Student: A tryptophan stands out at this site on the target, an ATPase from Thalassospira.

The target sequence is: MQTPITSNLVVLTGGPGTGKTTLINHLDDRGFDTSPEVARAIIEEQIERGGTALPWDDNDAYAGLMYRRSIRAWQEGIQNHPRTVFCDRGLPDTLAHRRLSGLPENPDLMRAIKTYRYHRVAFVLPPWSEIYKTDAARTQSFSEAVRTYVVLCRTYHECGYELVEIRKGPVEQRAAQILARLKL

The starting minibinder is: MAKIIKDVDISEEKEKALLEFFKKYEDGKIKILSEEELEEFFDKIEEILGGSEVKVNPEESDDKEILFIYEFKNGSIEIVVYLEENAIEVSVYE

Predicted complex (target, then binder):
Amino acid sequence: MQTPITSNLVVLTGGPGTGKTTLINHLDDRGFDTSPEVARAIIEEQIERGGTALPWDDNDAYAGLMYRRSIRAWQEGIQNHPRTVFCDRGLPDTLAHRRLSGLPENPDLMRAIKTYRYHRVAFVLPPWSEIYKTDAARTQSFSEAVRTYVVLCRTYHECGYELVEIRKGPVEQRAAQILARLKL
Amino acid sequence: MAKIIKDVDISEEKEKALLEFFKKYEDGKIKILSEEELEEFFDKIEEILGGSEVKVNPEESDDKEILFIYEFKNGSIEIVVYLEENAIEVSVYE
Repeated sequence: MQTPITSNLVVLTGGPGTGKTTLINHLDDRGFDTSPEVARAIIEEQIERGGTALPWDDNDAYAGLMYRRSIRAWQEGIQNHPRTVFCDRGLPDTLAHRRLSGLPENPDLMRAIKTYRYHRVAFVLPPWSEIYKTDAARTQSFSEAVRTYVVLCRTYHECGYELVEIRKGPVEQRAAQILARLKL
Repeated sequence: MAKIIKDVDISEEKEKALLEFFKKYEDGKIKILSEEELEEFFDKIEEILGGSEVKVNPEESDDKEILFIYEFKNGSIEIVVYLEENAIEVSVYE
């Protein structure tokens, strides 16, 4: 029996409006290495170049970019070993996105998830960890946020990760929960 | 029905407070809530849990109805959430 090797790449996941960005930025400000989510950069680049790989256009192509960029981010982050890198989402988030979007399974993504492993503990932010906010351009209800949370949890669990839920509270207390669990 | 099991490591005092809080909702009827009331319901759970560690163990099922199970040393709380109706059904087990 092999004991799993613990990666230096620690994933923080959660739906929109859960305060994940604030938490990642706080950890960065405290001097920890961080790896940004890939989604925003993809969207900005596609719009600038007139591309169609967007969630509201060619969503399958968009998911493909998420997958490939996530592998690149993983490869870059592992170079920081043994220093911890807090990752704003991971490869399993692409699988969750495909499931939420009704896209079929991608065998290459499944192989990548098995190959490019993060720290065995993933941290999930539930939709009630901060005041949920929807701006004028967004329509996700609280019920939709709960469904997103459920799919994220199932996806990470099926990928073999232990899930620890971050308690609601000020960003300093949320960071303290993560650091205490990791003995940092 | 999606099933989310939450293993909660809390003091017996907090466990008792949580069980007593949710007994108020245990009347054998589905309660229809506004989205704000549903969010506040879960916020109250978070308030009682405080800094306690919660491990999340999902099980497969369809996603229209969600069963949250909070498991403690001396009891459990089951919350069925009906997403289309914004309704809950609470069961307390000691």

Tutor: All structures and outcomes here are computed, with no experiment behind them. Residues we number above 100 are the target's, and the rest are the binder's. Each variant is built on the best design so far, the reference.

Student: Binder F42, in the second helix, rests against that tryptophan, W128. Which way does affinity move with F42A?

Tutor: Sharply downward, in the prediction. No reliable pose emerges, probably because alanine cannot replace the ring's broad hydrophobic contact.

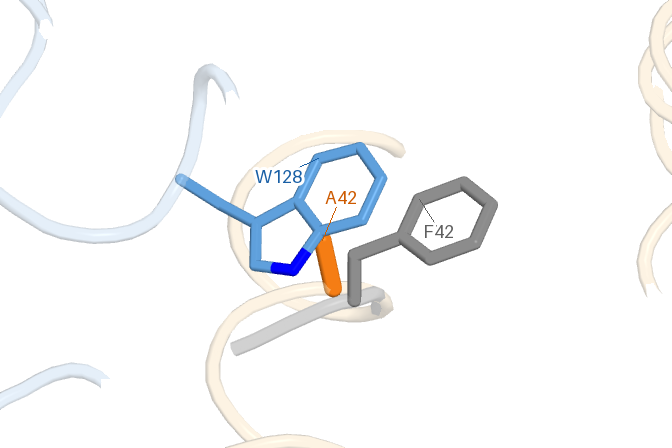
F42A beside target W128, overlaid on the reference pose, with the old side chain gray, the new orange and target residues blue. Throughout, dashed lines are the polar contacts of just the one model drawn; some don't hold up in repeat predictions, and the text doesn't count them.

Student: Helix residue E35 touches S141 and F142, while loop residue E60 lies near the similarly charged E158. Does E35D with E60R retain, exceed or fall short of the reference's binding?

Tutor: It is predicted to retain it. D35 hydrogen-bonds to the backbones of F142 and S143, so a shorter acid apparently suffices. R60 only grazes R154.

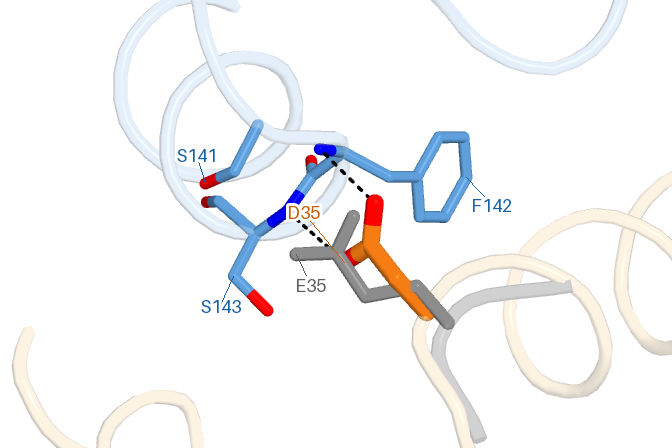
E35D with target S141, F142 and S143.

Student: Loop residue S52 brushes R167, and strand residue K55 forms a salt bridge with E162. What follows from S52W with K55V?

Tutor: Decline, as modelled. W52 reaches W128 and E165, but V55 has no lasting contact, and the bridges from D43 to K168 and E46 to R167 disappear. Lost charge pairs may outweigh the new packing.

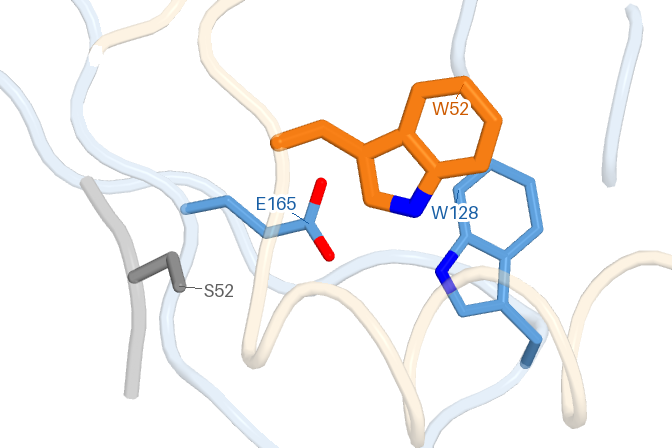
S52W with target W128 and E165, the old binder overlaid on the new pose.

Student: E39 lies against F142 and F42 against W128, while E53 pairs with R181 and K55 with E162. Does combining E39L, F42Y, E53H and K55R outperform the reference?

Tutor: No, it is predicted to underperform badly. With four changes and no dependable pose, the cause stays open.

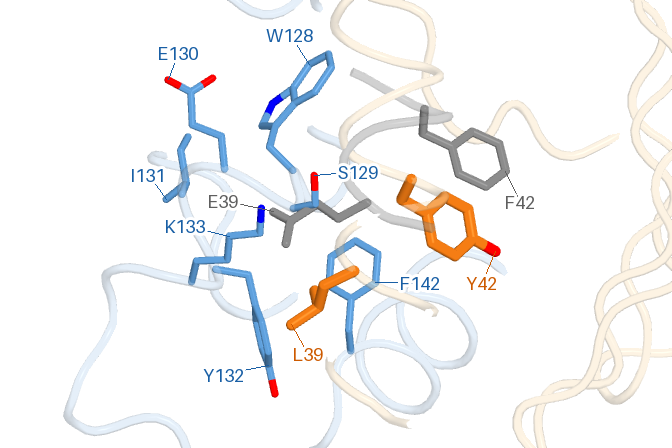
E39L and F42Y near target W128, Y132 and F142.

Student: Loop residue G51 hardly reaches R167. Is binding preserved with G51W?

Tutor: No, predicted binding is greatly reduced, with no convincing pose. The loop may need glycine's flexibility or lack room for tryptophan.

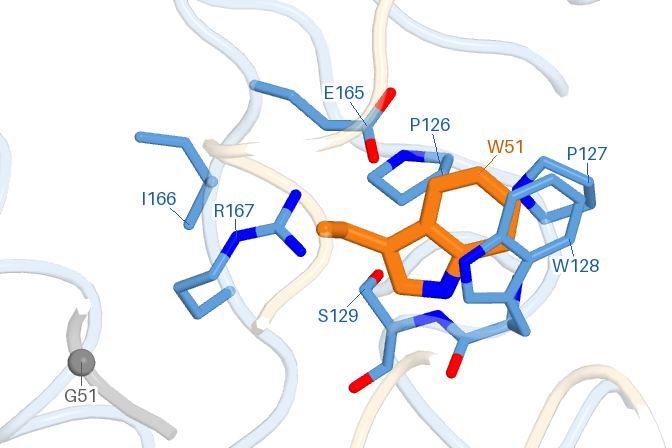
G51W overlaid on the reference pose, near target W128, E165 and R167.

Student: L38 touches F142, E53 pairs with R181, strand residue V56 meets C153, E165 and the L163 backbone, and E60 neighbours E158. Do L38F, E53Q, V56W and E60I cost anything?

Tutor: Yes, computed binding drops. F38, W56 and I60 all find packing partners, but the R181 bridge goes, as do the backbone hydrogen bonds to L163 and E165. Tryptophan's bulk may pry the paired binder and target strands apart.

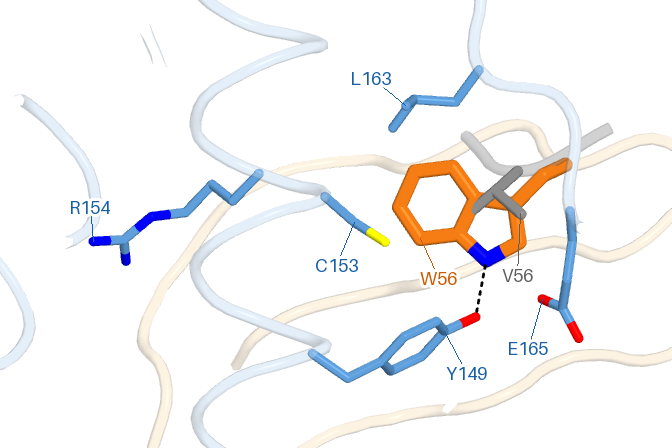
V56W with target Y149, C153, L163 and E165.

Student: E39 leans on F142. Where does affinity move with E39R alone?

Tutor: Upward, by prediction, so this becomes the reference. R39 still touches F142, and binder S61 gains a hydrogen bond to R154. The contacts don't readily explain the gain, since R39 approaches the positive R138.

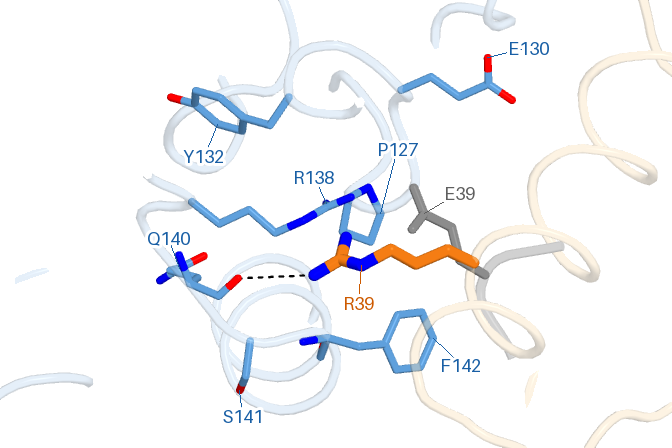
E39R near target Y132, R138 and F142.

Student: Helix residue D43 pairs with K168 near the acidic E130, and strand residue V81 has no steady partner. Does D43S with V81L match, exceed or trail the reference?

Tutor: It matches it in predicted binding and is not kept. S43 hydrogen-bonds to K168 and L81 reaches V146, perhaps offsetting lost salt bridges at K168 and R167.

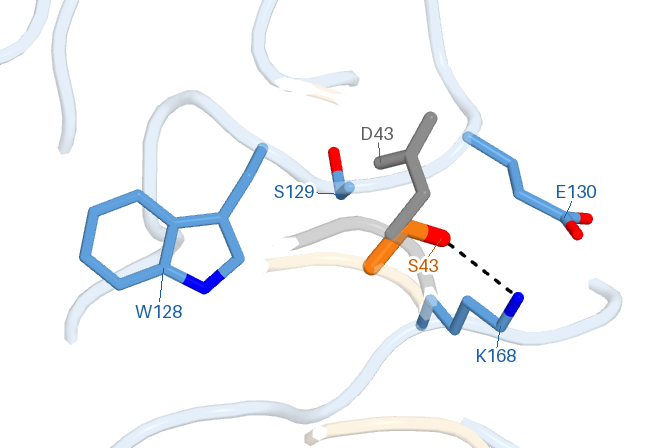
D43S with target W128, E130 and K168.

Student: Loop residue K64 makes no lasting contact. What is the consequence of K64D?

Tutor: None, as computed. D64 also lacks a steady partner, which may be why reversing the charge matters little.

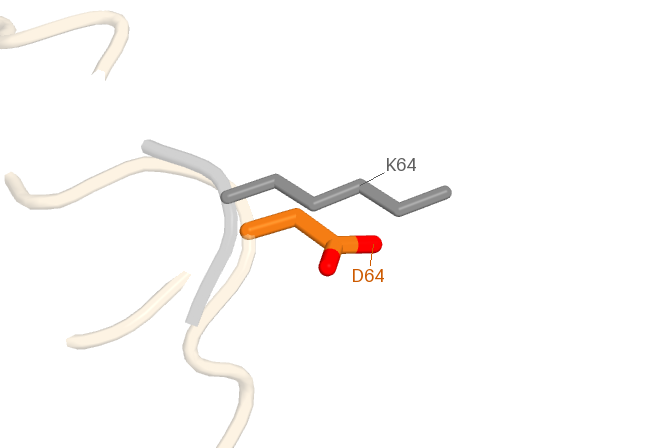
K64D, with no target residue near enough to draw.

Student: K6 bonds to Y149 and E165, E53 to R181, and S61 to R154, while F68 touches W128, V146 and Y149. Is it true that K6R, E53R, S61A and F68M together beat the reference?

Tutor: No, predicted binding is far weaker. R6 keeps only E165, M68 keeps only W128, and A61 loses the hydrogen bond. R53 pairs with E162 but faces the positive R181. Repulsion and lost contacts could both contribute.

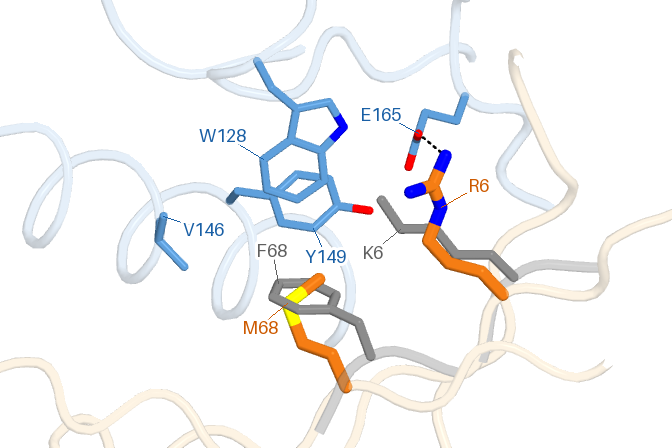
K6R and F68M with target W128, V146, Y149 and E165.

Student: R39 touches F142, helix residue E46 engages W128, R167 and K168, and K64 and V81 have no steady partners. Is binding preserved with R39V, E46S, K64D and V81L?

Tutor: Preserved and improved in the model, so all four carry forward. V39 keeps F142, L81 meets V146, and S46 and D64 only skim the target. Removing like-charge pairings, R39 with R138 and E46 with E165, may help, though no single change can claim the credit.

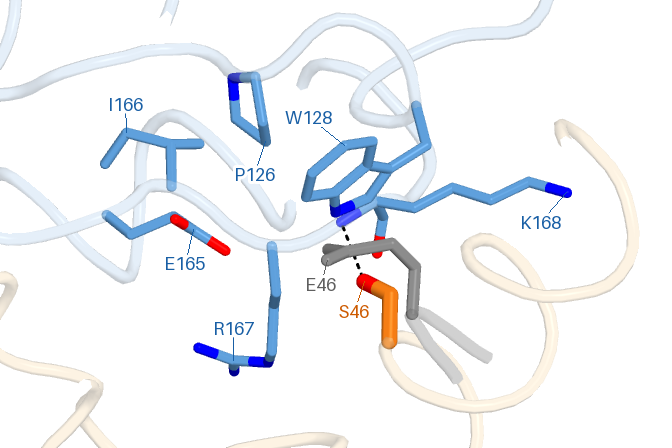
E46S with target W128, E165, R167 and K168.

Student: Strand residue N57 has no stable contact, and E60 now bonds to R154 through its backbone. Do N57I and E60G cost any binding?

Tutor: No, they gain predicted binding and join the reference. I57 grazes H157, G60 keeps the backbone bond, and binder D62 gains a salt bridge with R154. Glycine might let the loop settle better, but its effect isn't isolated.

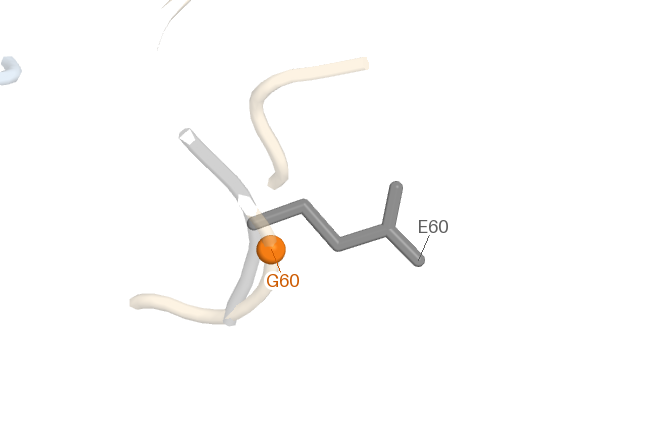
E60G, with no target residue close enough to show.

Student: Loop residue E26 has no steady partner, while E35 holds F142. Which direction does affinity take with E26D and E35D?

Tutor: It is predicted to stay put, and the reference stands. D26 remains unengaged. D35 keeps F142 and adds a bridge to R138, apparently worth little.

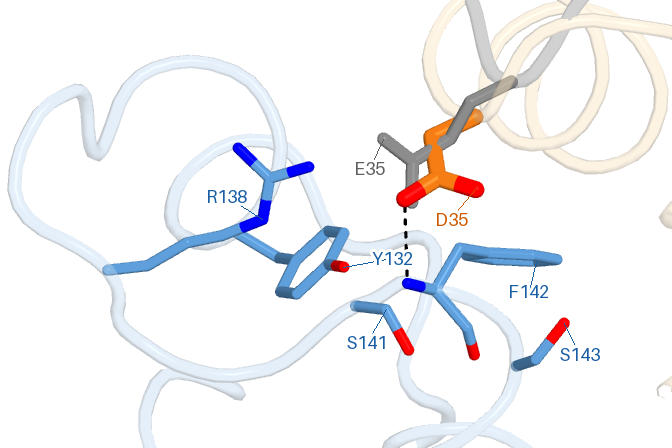
E35D with target R138, F142 and S143.

Student: K6 bonds to Y149 and E165, S46 skims W128 and R167, E53 pairs with R181, and V54 lies along E165. Do K6Q, S46E, E53M and V54M retain, exceed or fall short of the reference?

Tutor: They fall far short in modelled binding. M54 keeps the strand pairing, but Q6 and M53 lose their salt bridges, and E46 returns an acid beside E165. Poorer charge matching is a plausible cause.

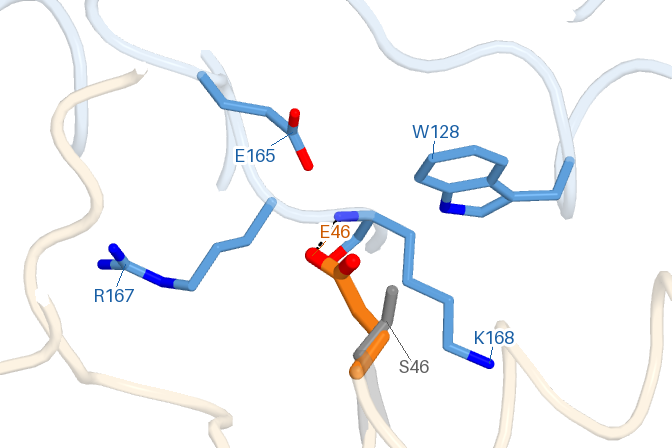
S46E with target W128, E165, R167 and K168.

Student: E35 holds F142, and D43 pairs with K168. What is the effect of E35D with D43S?

Tutor: None is predicted. D35 keeps the same contacts, while S43 touches K168 and bonds to the W128 backbone, possibly compensating for the bridge.

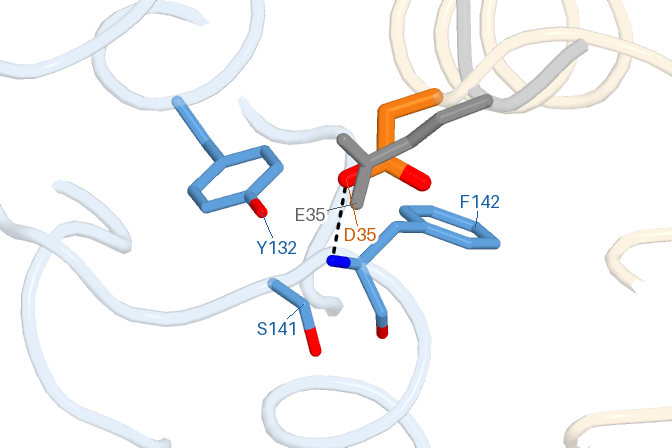
E35D with target Y132, S141 and F142.

Student: E53 pairs with R181, V56 meets C153, L163 and E165, G60 bonds to R154, and L81 touches V146. Does combining E53W, V56I, G60Y and L81V outperform the reference?

Tutor: No, it is expected to bind far less well. No trustworthy pose results, so blaming the lost acid or the added bulk would be guesswork.

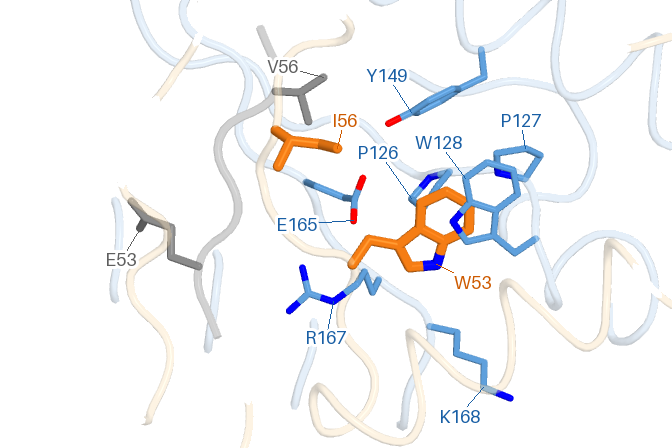
E53W and V56I overlaid on the reference pose, near target Y149, E165 and R167.

Student: Loop residue I30 has no lasting contact, and D43 pairs with K168. Does binding survive I30K with D43S?

Tutor: Yes, it is essentially preserved in the prediction, and neither change is kept. K30 finds no partner and S43 still touches K168, again suggesting that this bridge is dispensable.

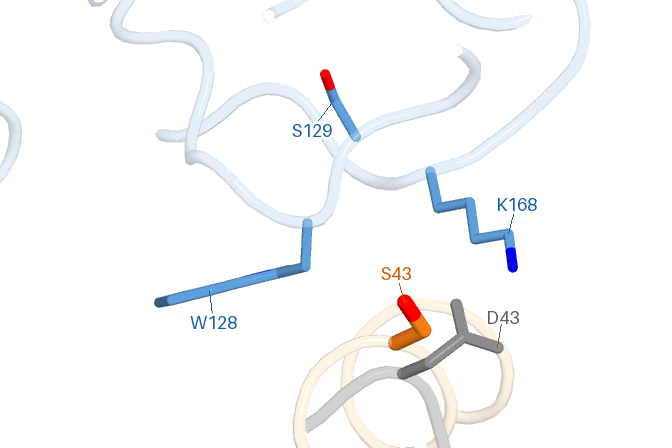
D43S with target W128, S129 and K168.

Student: E53 pairs with R181, and V54 with the E165 backbone. Is there a price for E53Y with V54W?

Tutor: Yes, a large loss of predicted binding. Y53 lies against V164 and R181, and W54 keeps the strand pairing, but the R181 salt bridge and the bond from K6 to Y149 vanish. Aromatic packing seems a poor substitute for them.

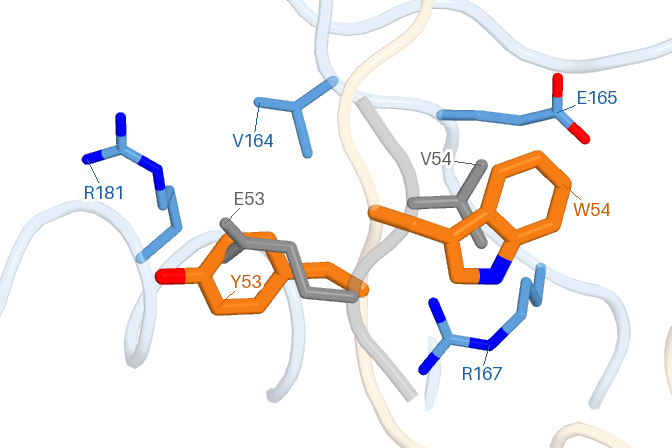
V54W and E53Y with target V164, E165, R167 and R181.

Student: Which design is best overall?

Tutor: The one carrying E39V, E46S, N57I, E60G, K64D and V81L, which has a confidently modelled interface and is predicted to bind far better than the start.

Its sequence is: MAKIIKDVDISEEKEKALLEFFKKYEDGKIKILSEEELVEFFDKISEILGGSEVKVIPEGSDDDEILFIYEFKNGSIEIVLYLEENAIEVSVYE

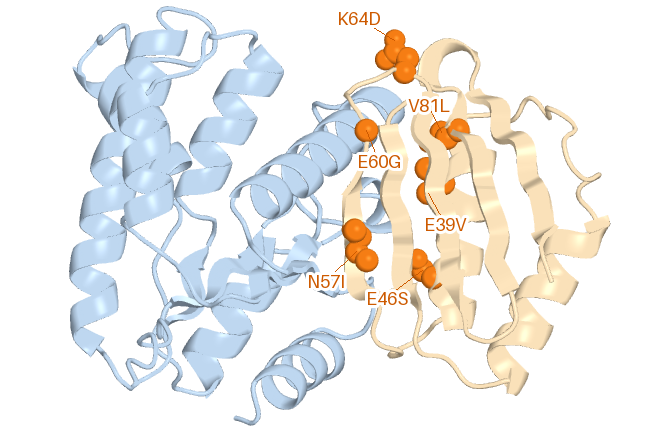
The final complex, with the target pale blue, the binder pale orange and side chains that differ from the start as orange spheres.

Student: What does this target want from a binder?

Tutor: The predictions favor hydrophobic cover, with F42 and F68 on W128, L38 and V39 on F142, L81 and L83 on V146, and I4 and I66 on V150. They favor compact valines at 54 and 56, whose backbones pair with the target's strand, flanked by matching charges: K6 with E165, E53 with R181, and K55 with E162. Every variant replacing E53 fares worse, although none changes it alone.

Small residues suit 46 and 60 in the best design, while 35 accepts either acid and 43 tolerates serine. The predictions argue against cutting F42 down to alanine, putting tryptophan at 51 and, less certainly, crowding positions 52 to 56 with large aromatics.